# Changing a minibinder against a Roseimaritima STAS domain protein

The target is a STAS domain protein from Roseimaritima.

Target sequence: MATELSDRVEFSTLGSQLVAKLMDARIVSGRVATQIRERLTTALDRQGSAVRSVRIDLACVEMIGSAGLNELIGFRTRARGQGMTVELTDAQPQVREVLIMTRLDRVFDVPDVFHEEDQTS

Starting binder: MPSSRSYREELRRLRRELRETFQAVSIALDIYFSILRALRELRRFPGDPRAQRGIRRLRRIWRRVVDFLYALIERAGRLEAEIERIERAMRR

Backbone model:
Amino acid sequence: MATELSDRVEFSTLGSQLVAKLMDARIVSGRVATQIRERLTTALDRQGSAVRSVRIDLACVEMIGSAGLNELIGFRTRARGQGMTVELTDAQPQVREVLIMTRLDRVFDVPDVFHEEDQTS
Amino acid sequence: MPSSRSYREELRRLRRELRETFQAVSIALDIYFSILRALRELRRFPGDPRAQRGIRRLRRIWRRVVDFLYALIERAGRLEAEIERIERAMRR
């Protein structure tokens, strides 16, 4: 592991859930996004059968661009291929707005059910 | 029983299609963020009828881009599942 001294993702376990806290405030460059994807993928591939879901904690993230979103989507597709669900939690308001507008909050929060119209207006 | 070469050829094709799908996801996301920036600029002029017409047009385009992005994500999921299936078959 000859990478940066700073850790981009902090991992922990909560029951059968792998928790991955993204430590970067800005996930805009392709390099940062790729490094995050690589850390997430490595951790996913190490999991035994006891882990059935991944929670990605966005509390530290202040800004996310297309590169960051693309790599999170790629991670989700890989995790779903392995039978795992992925949720995003604790997004700051500005990041949450991006997720809602792209409908990605529904893709990660409720992967098998899509609703074009919510009961909220 | 299909040969190892046949499986390797199919995996190469599927991995190429998956890579192309993620290239399309990247393009769709770039378009989405361009629309978001344009909407933000137009919202600076709330009393301007031209800005209001622009907002309505961009929201319609934005919805189609989001629908397309969703379809691409589903396609990527199907490709990943098929790749996994073939990789498992090759180990046996």

All structures and binding outcomes here are computer predictions, not measurements.

## Step 1: G77D

G77, on the binder's second helix, only grazes target T77. Taken alone, the G77D variant is predicted to bind far more tightly than the starting design, and it becomes the parent sequence. D77 forms salt bridges with target R76 and R80, and binder E84 gains packing against target G81. The likely reason is that a carboxylate now meets two positive charges that glycine could not engage.

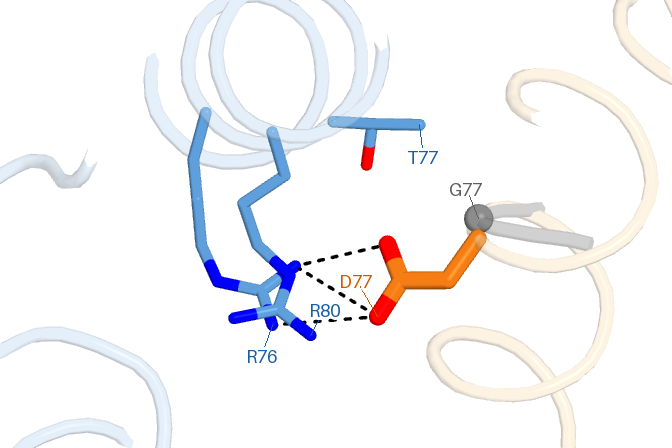
G77D with target R76, T77 and R80, showing the old side chain in gray, the new in orange and target residues in blue. Only one of the repeated predictions is pictured each time, with dashes for its possible hydrogen bonds; the discussion ignores those that don't recur across predictions.

## Step 2: S26A/L69F/A76N

These binder residues are all marginal contacts: S26 on the first helix brushes target N70, while on the second, L69 brushes T102 and L104, and A76 brushes T77. The modelled interface for S26A/L69F/A76N is far worse than that of the parent sequence, which stays.

F69 packs against target I73 and L104, while A26 and N76 remain marginal. Binder L36 gains contact with target M101, but binder Y32 loses it, and binder I73 loses target V107. The ring may disturb its neighbors, though no single change can be blamed.

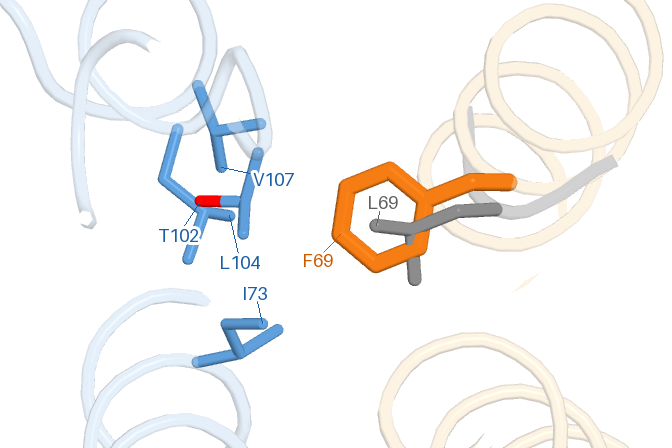
L69F with target I73, T102, L104 and V107.

## Step 3: E80L

Binder E80, on the second helix, lies against target T77 and R78. For mutant E80L, predicted binding is greatly diminished, so it is dropped. No reliable bound arrangement emerges. A branched, purely hydrophobic side chain probably suits this polar patch poorly.

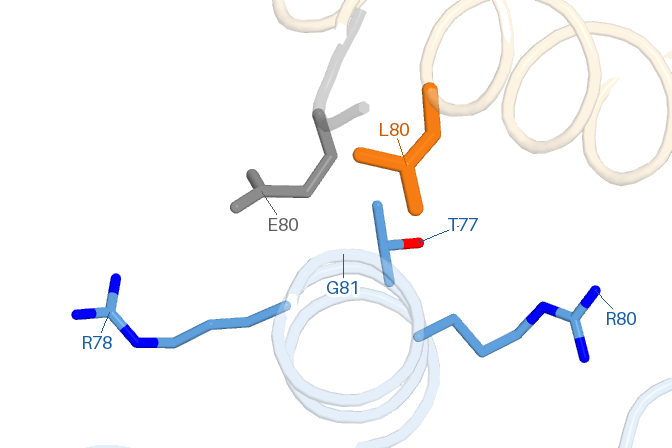
E80L with target T77, R78, R80 and G81.

## Step 4: L29M/E80Y

Binder L29, on the first helix, packs against target S66, L69 and N70, and binder E80 against T77 and R78. My guess from the prediction is that L29M/E80Y weakens binding greatly, so the parent sequence stands. The complex has no dependable geometry, leaving it open whether the flexible methionine, the bulky tyrosine or both are responsible.

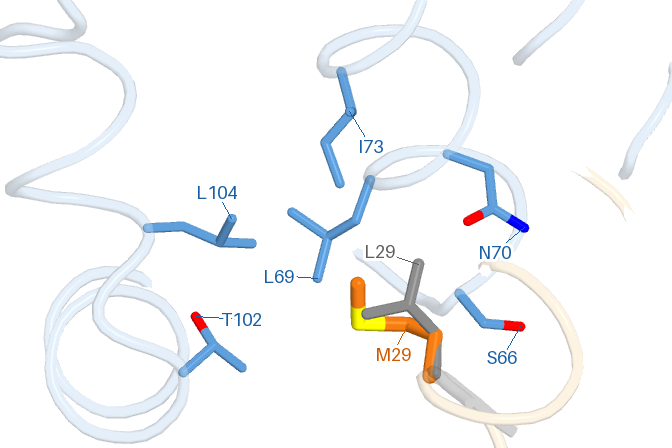
L29M with target S66, L69, N70, I73, T102 and L104.

## Step 5: F22G/V66G

F22, on the binder's first helix, covers target I73, G74 and T77; V66, on the second, rests against target R103. The F22G/V66G variant may well bind less tightly than the parent sequence, by the prediction, and is set aside.

The glycines only skim target N70 and R103, respectively. Binder Y70 also loses its packing and hydrogen bond with R103. Lost surface coverage is a plausible cause, as is glycine's tendency to loosen helices.

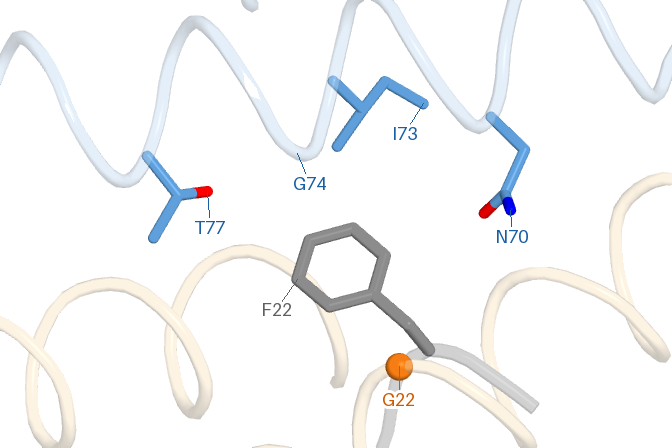
F22G with target N70, I73, G74 and T77.

## Step 6: I73Y

Binder I73, on the second helix, packs against the target's own I73 and V107. The computed interface for I73Y is far worse, and isoleucine stays. The variant cannot be placed on the target with confidence. I suspect this hydrophobic spot has too little room for a ring tipped with a hydroxyl.

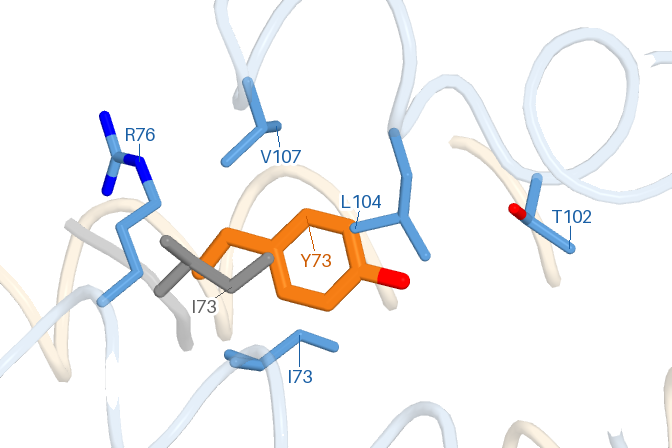
I73Y with target I73, R76, T102, L104 and V107.

## Step 7: F22K/I73W/D77S

Binder F22 covers target I73, G74 and T77, binder I73 meets target I73 and V107, and binder D77 pairs with R76 and R80. With F22K/I73W/D77S, predicted binding is sharply diminished, and none of the changes is kept.

No convincing complex forms in the model. Putting charge on a packing surface, enlarging position 73 and removing the carboxylate could each contribute.

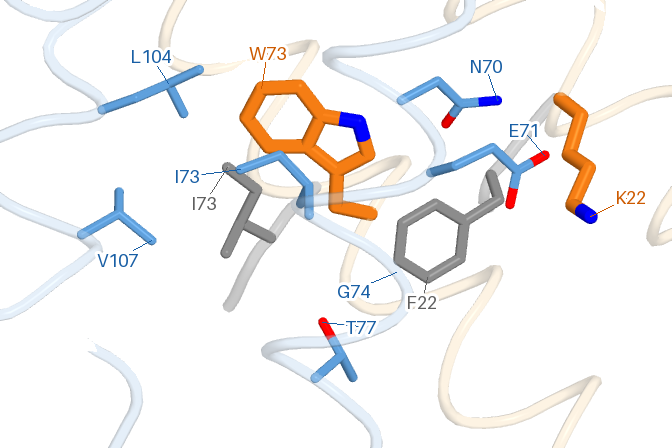
I73W and F22K with target N70, E71, I73, G74, T77, L104 and V107.

## Step 8: Y70Q/A76D/E80D

On the binder's second helix, Y70 hydrogen-bonds to the backbone of target R103 and packs against R103 and V107. Binder A76 grazes target T77, and binder E80 contacts T77 and R78. Going by the model, Y70Q/A76D/E80D weakens binding substantially and is not retained.

Q70 bonds to the target T102 backbone instead, keeping R103 packing but losing V107. D76 hydrogen-bonds to target T77, while the shorter D80 retains only T77. Binder L69 gains target T102, but binder F22 and E84 lose target I73 and G81, respectively. The new contacts apparently fail to repay the lost packing.

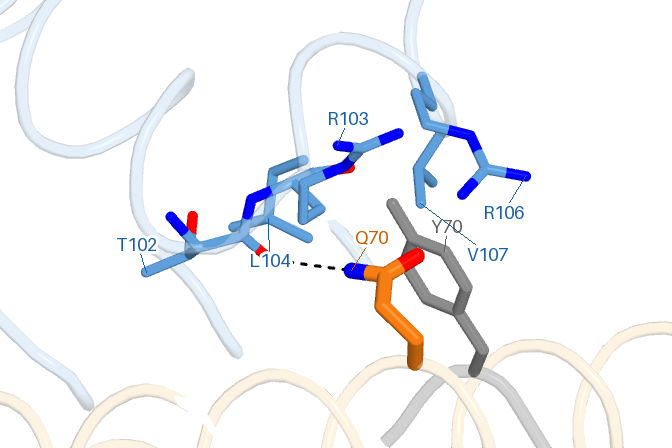
Y70Q with target T102, R103, L104, R106 and V107.

## Step 9: D77H

Binder D77 makes the salt bridges to target R76 and R80. Taken alone, D77H is expected to bind far less tightly than the parent sequence, so aspartate remains. The binder's placement becomes uncertain. Histidine is bulkier and normally carries no negative charge, which supports the idea that these arginines favor an acidic partner.

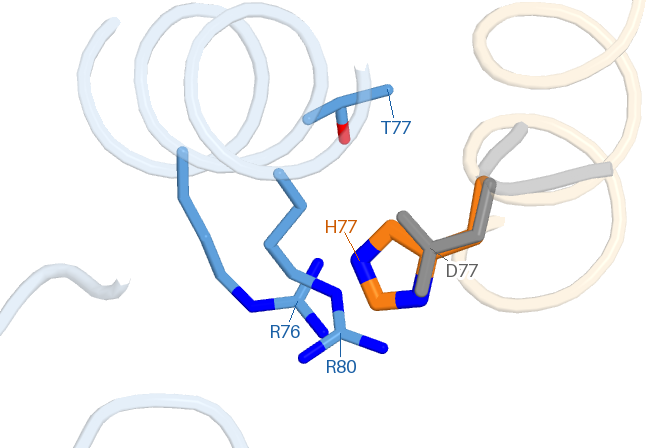
D77H, laid onto the earlier design's pose, with target R76, T77 and R80.

## Step 10: F22T/F33Y

On the binder's first helix, F22 covers target I73, G74 and T77, and F33 packs against G65, S66, L69 and V98. The predicted interface for F22T/F33Y is far worse, and the pair is dropped.

T22 merely brushes target N70. Y33 adds a hydrogen bond to the target I64 backbone and keeps the old packing except V98. Binder Y70 loses its hold on target R103, and binder E80 loses R78. This step alone cannot separate the two changes.

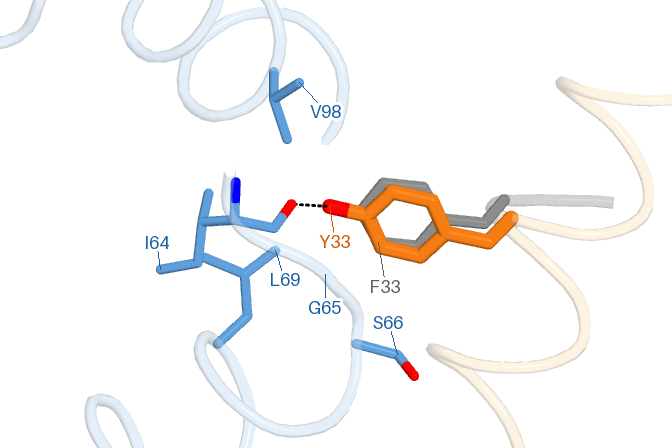
F33Y with target I64, G65, S66, L69 and V98.

## Step 11: L29P/E84Y

Binder L29 sits against target S66, L69 and N70, and E84, late in the binder's second helix, against target G81. Mutant L29P/E84Y has much diminished binding in the prediction and goes no further.

P29 keeps target S66 and L69 but loses N70, Y84 contacts target Q82 instead of G81, and binder F22 loses target I73. Proline interrupts a helix's backbone hydrogen bonding, making it a natural suspect, though it is not tested alone.

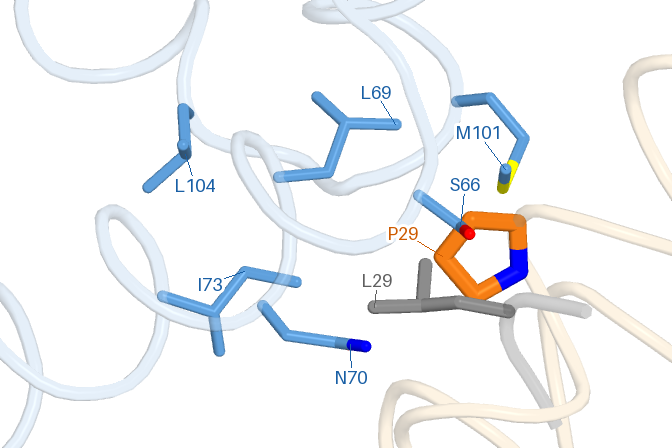
L29P with target S66, L69, N70, I73, M101 and L104.

## Step 12: F22Y/L29F/D30L

Along the binder's first helix, F22 covers target I73, G74 and T77, L29 meets S66, L69 and N70, and D30 hydrogen-bonds to S66. My reading of the prediction is that F22Y/L29F/D30L weakens binding severely, so the parent sequence is unchanged.

There is no trustworthy pose to inspect. Larger side chains may crowd the interface, and leucine cannot reproduce the D30 hydrogen bond.

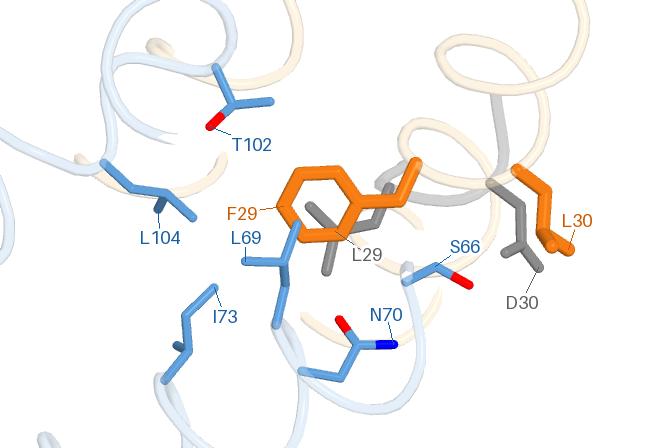
L29F and D30L with target S66, L69, N70, I73, T102 and L104.

## Step 13: L29M/E80D

Binder L29 contacts target S66, L69 and N70, and binder E80 contacts T77 and R78. The L29M/E80D variant is computed to bind far less tightly and is discarded.

M29 loses target N70, and D80 loses R78. Aspartate keeps glutamate's charge, so reach may matter at position 80. However, L29M also appears in step 4 and could account for both results.

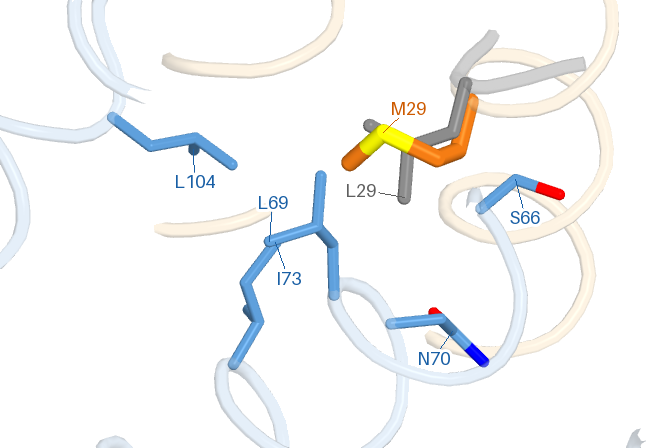
L29M with target S66, L69, N70, I73 and L104.

## Step 14: F33Y

Binder F33 packs against target G65, S66, L69 and V98. The modelled interface for F33Y is better than that of the parent sequence, and the change is carried forward.

Y33 still packs against G65, S66 and L69, and its hydroxyl reaches the backbone of I64 in a target loop. That hydrogen bond seems to outweigh losing V98 and the contacts between binder Y70 and target R103. The result also points to F22T as the liability in step 10.

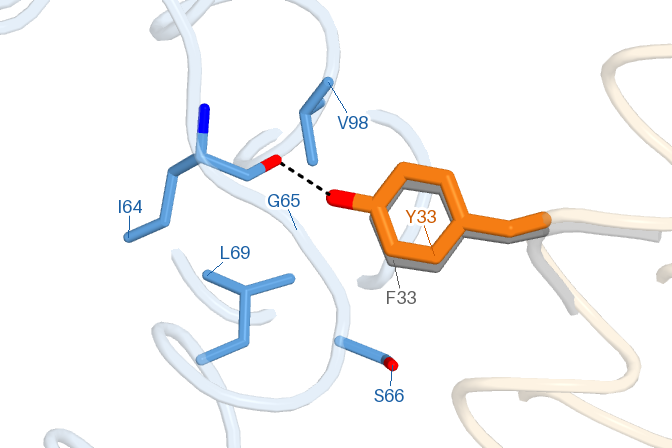
F33Y with target I64, G65, S66, L69 and V98.

## Step 15: Y33T

Binder Y33 bonds to the target I64 backbone and covers G65, S66 and L69. For mutant Y33T, computed binding is greatly diminished, and tyrosine stays.

T33 makes no lasting contact with the target. Binder Y70 regains target R103, while binder D67 loses a salt bridge to it. A hydroxyl alone appears insufficient; the ring probably supplies both reach and packing.

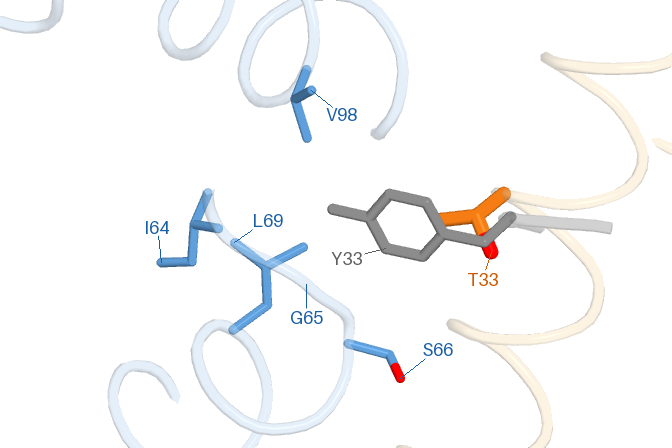
Y33T with target I64, G65, S66, L69 and V98.

## Step 16: Y32L/E80Q

Y32, on the binder's first helix, packs against target M101 and T102, and binder E80 against T77 and R78. My guess, following the model, is that Y32L/E80Q strengthens binding, and both changes join the parent sequence.

L32 keeps only target T102, while binder L36 picks up M101. Q80 retains both of glutamate's contacts, suggesting that length and polarity matter more here than charge. At target R103, binder W62 gains packing and Y70 regains its backbone hydrogen bond, but D67 loses its salt bridge. Binder V66 loses target T102. The benefit cannot be assigned to either change alone.

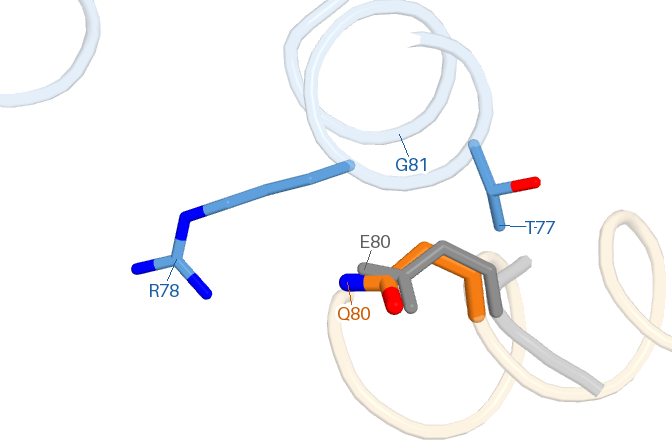
E80Q with target T77, R78 and G81.

## Step 17: V25S/L36I/L39F

On the binder's first helix, V25 grazes target N70 and I73, L36 packs against M101, and L39 has no consistent target contact. The V25S/L36I/L39F variant may well bind more tightly, according to the prediction, and becomes the parent sequence.

S25 hydrogen-bonds to target N70, as do the backbones of binder F22 and S26. I36 and F39 both pack against target M101, binder W62 gives up that packing, and binder L29 gains target T102. Satisfying the asparagine and covering the methionine could both help, but their shares are unknown.

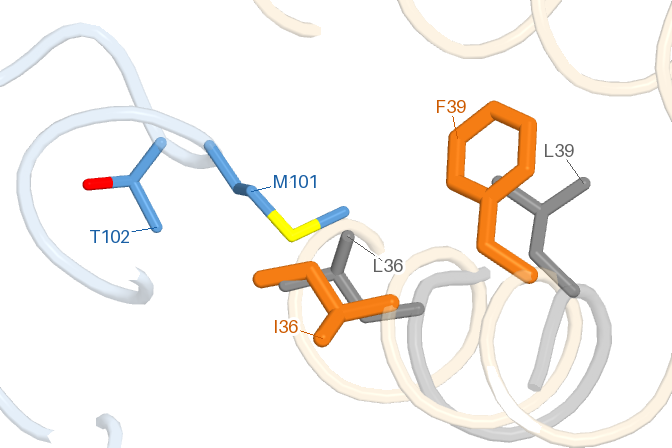
L36I and L39F with target M101 and T102.

## Step 18: S25Y/A76M/D77S

Binder S25 hydrogen-bonds to target N70, binder A76 brushes T77, and binder D77 pairs with R76 and R80. The predicted interface for S25Y/A76M/D77S is far worse, so the parent sequence stands.

No well-defined complex is obtained. Losing the carboxylate would fit steps 7 and 9, though the two bulkier side chains may also interfere.

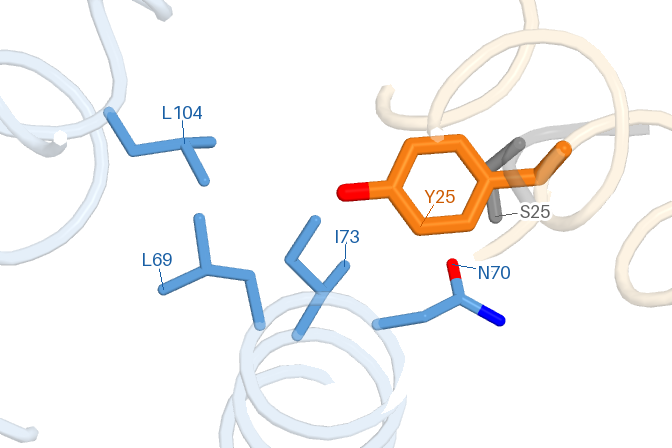
S25Y, laid onto the earlier design's pose, with target L69, N70, I73 and L104.

## The resulting design and what the target favors

The best design comes from step 17 and carries V25S/Y32L/F33Y/L36I/L39F/G77D/E80Q. It has a confidently modelled interface and is predicted to bind far better than the start.

Final binder: MPSSRSYREELRRLRRELRETFQASSIALDILYSIIRAFRELRRFPGDPRAQRGIRRLRRIWRRVVDFLYALIERADRLQAEIERIERAMRR

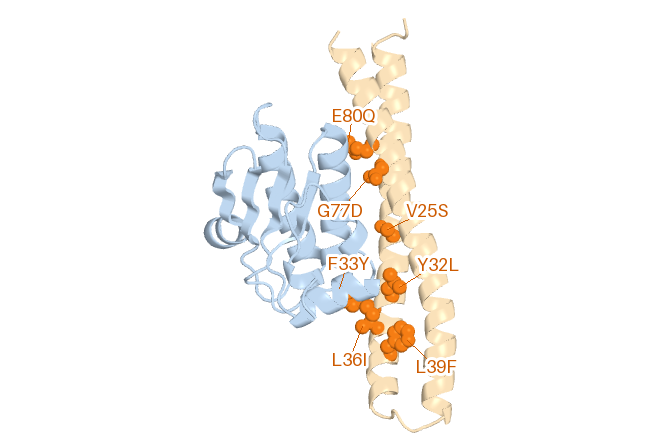
The whole final complex, with the target pale blue, the binder pale orange and side chains that differ from the start as orange spheres.

Single changes give the clearest guidance. The predictions favor aspartate at binder position 77, facing target R76 and R80, and tyrosine at 33, combining packing with a hydrogen bond to the target I64 backbone. They prefer isoleucine to tyrosine at binder position 73, against target I73 and V107. At binder position 80, a long polar side chain such as glutamate or glutamine appears to suit target T77 and R78.

With less certainty about individual contributions, they favor keeping binder F22 and L29 against the target helix spanning S66 to T77, with S25 and D30 bonding to its N70 and S66. Hydrophobic binder L32, I36 and F39 cover target M101 and T102, while binder W62, V66 and Y70 engage target R103. Binder R40 and R43 form salt bridges with target E97, though neither position is varied.

The predictions argue against histidine at binder position 77, threonine at 33, leucine at 80 and tyrosine at 73. Every replacement tried at 22 or 29 also fares worse, although always alongside other changes.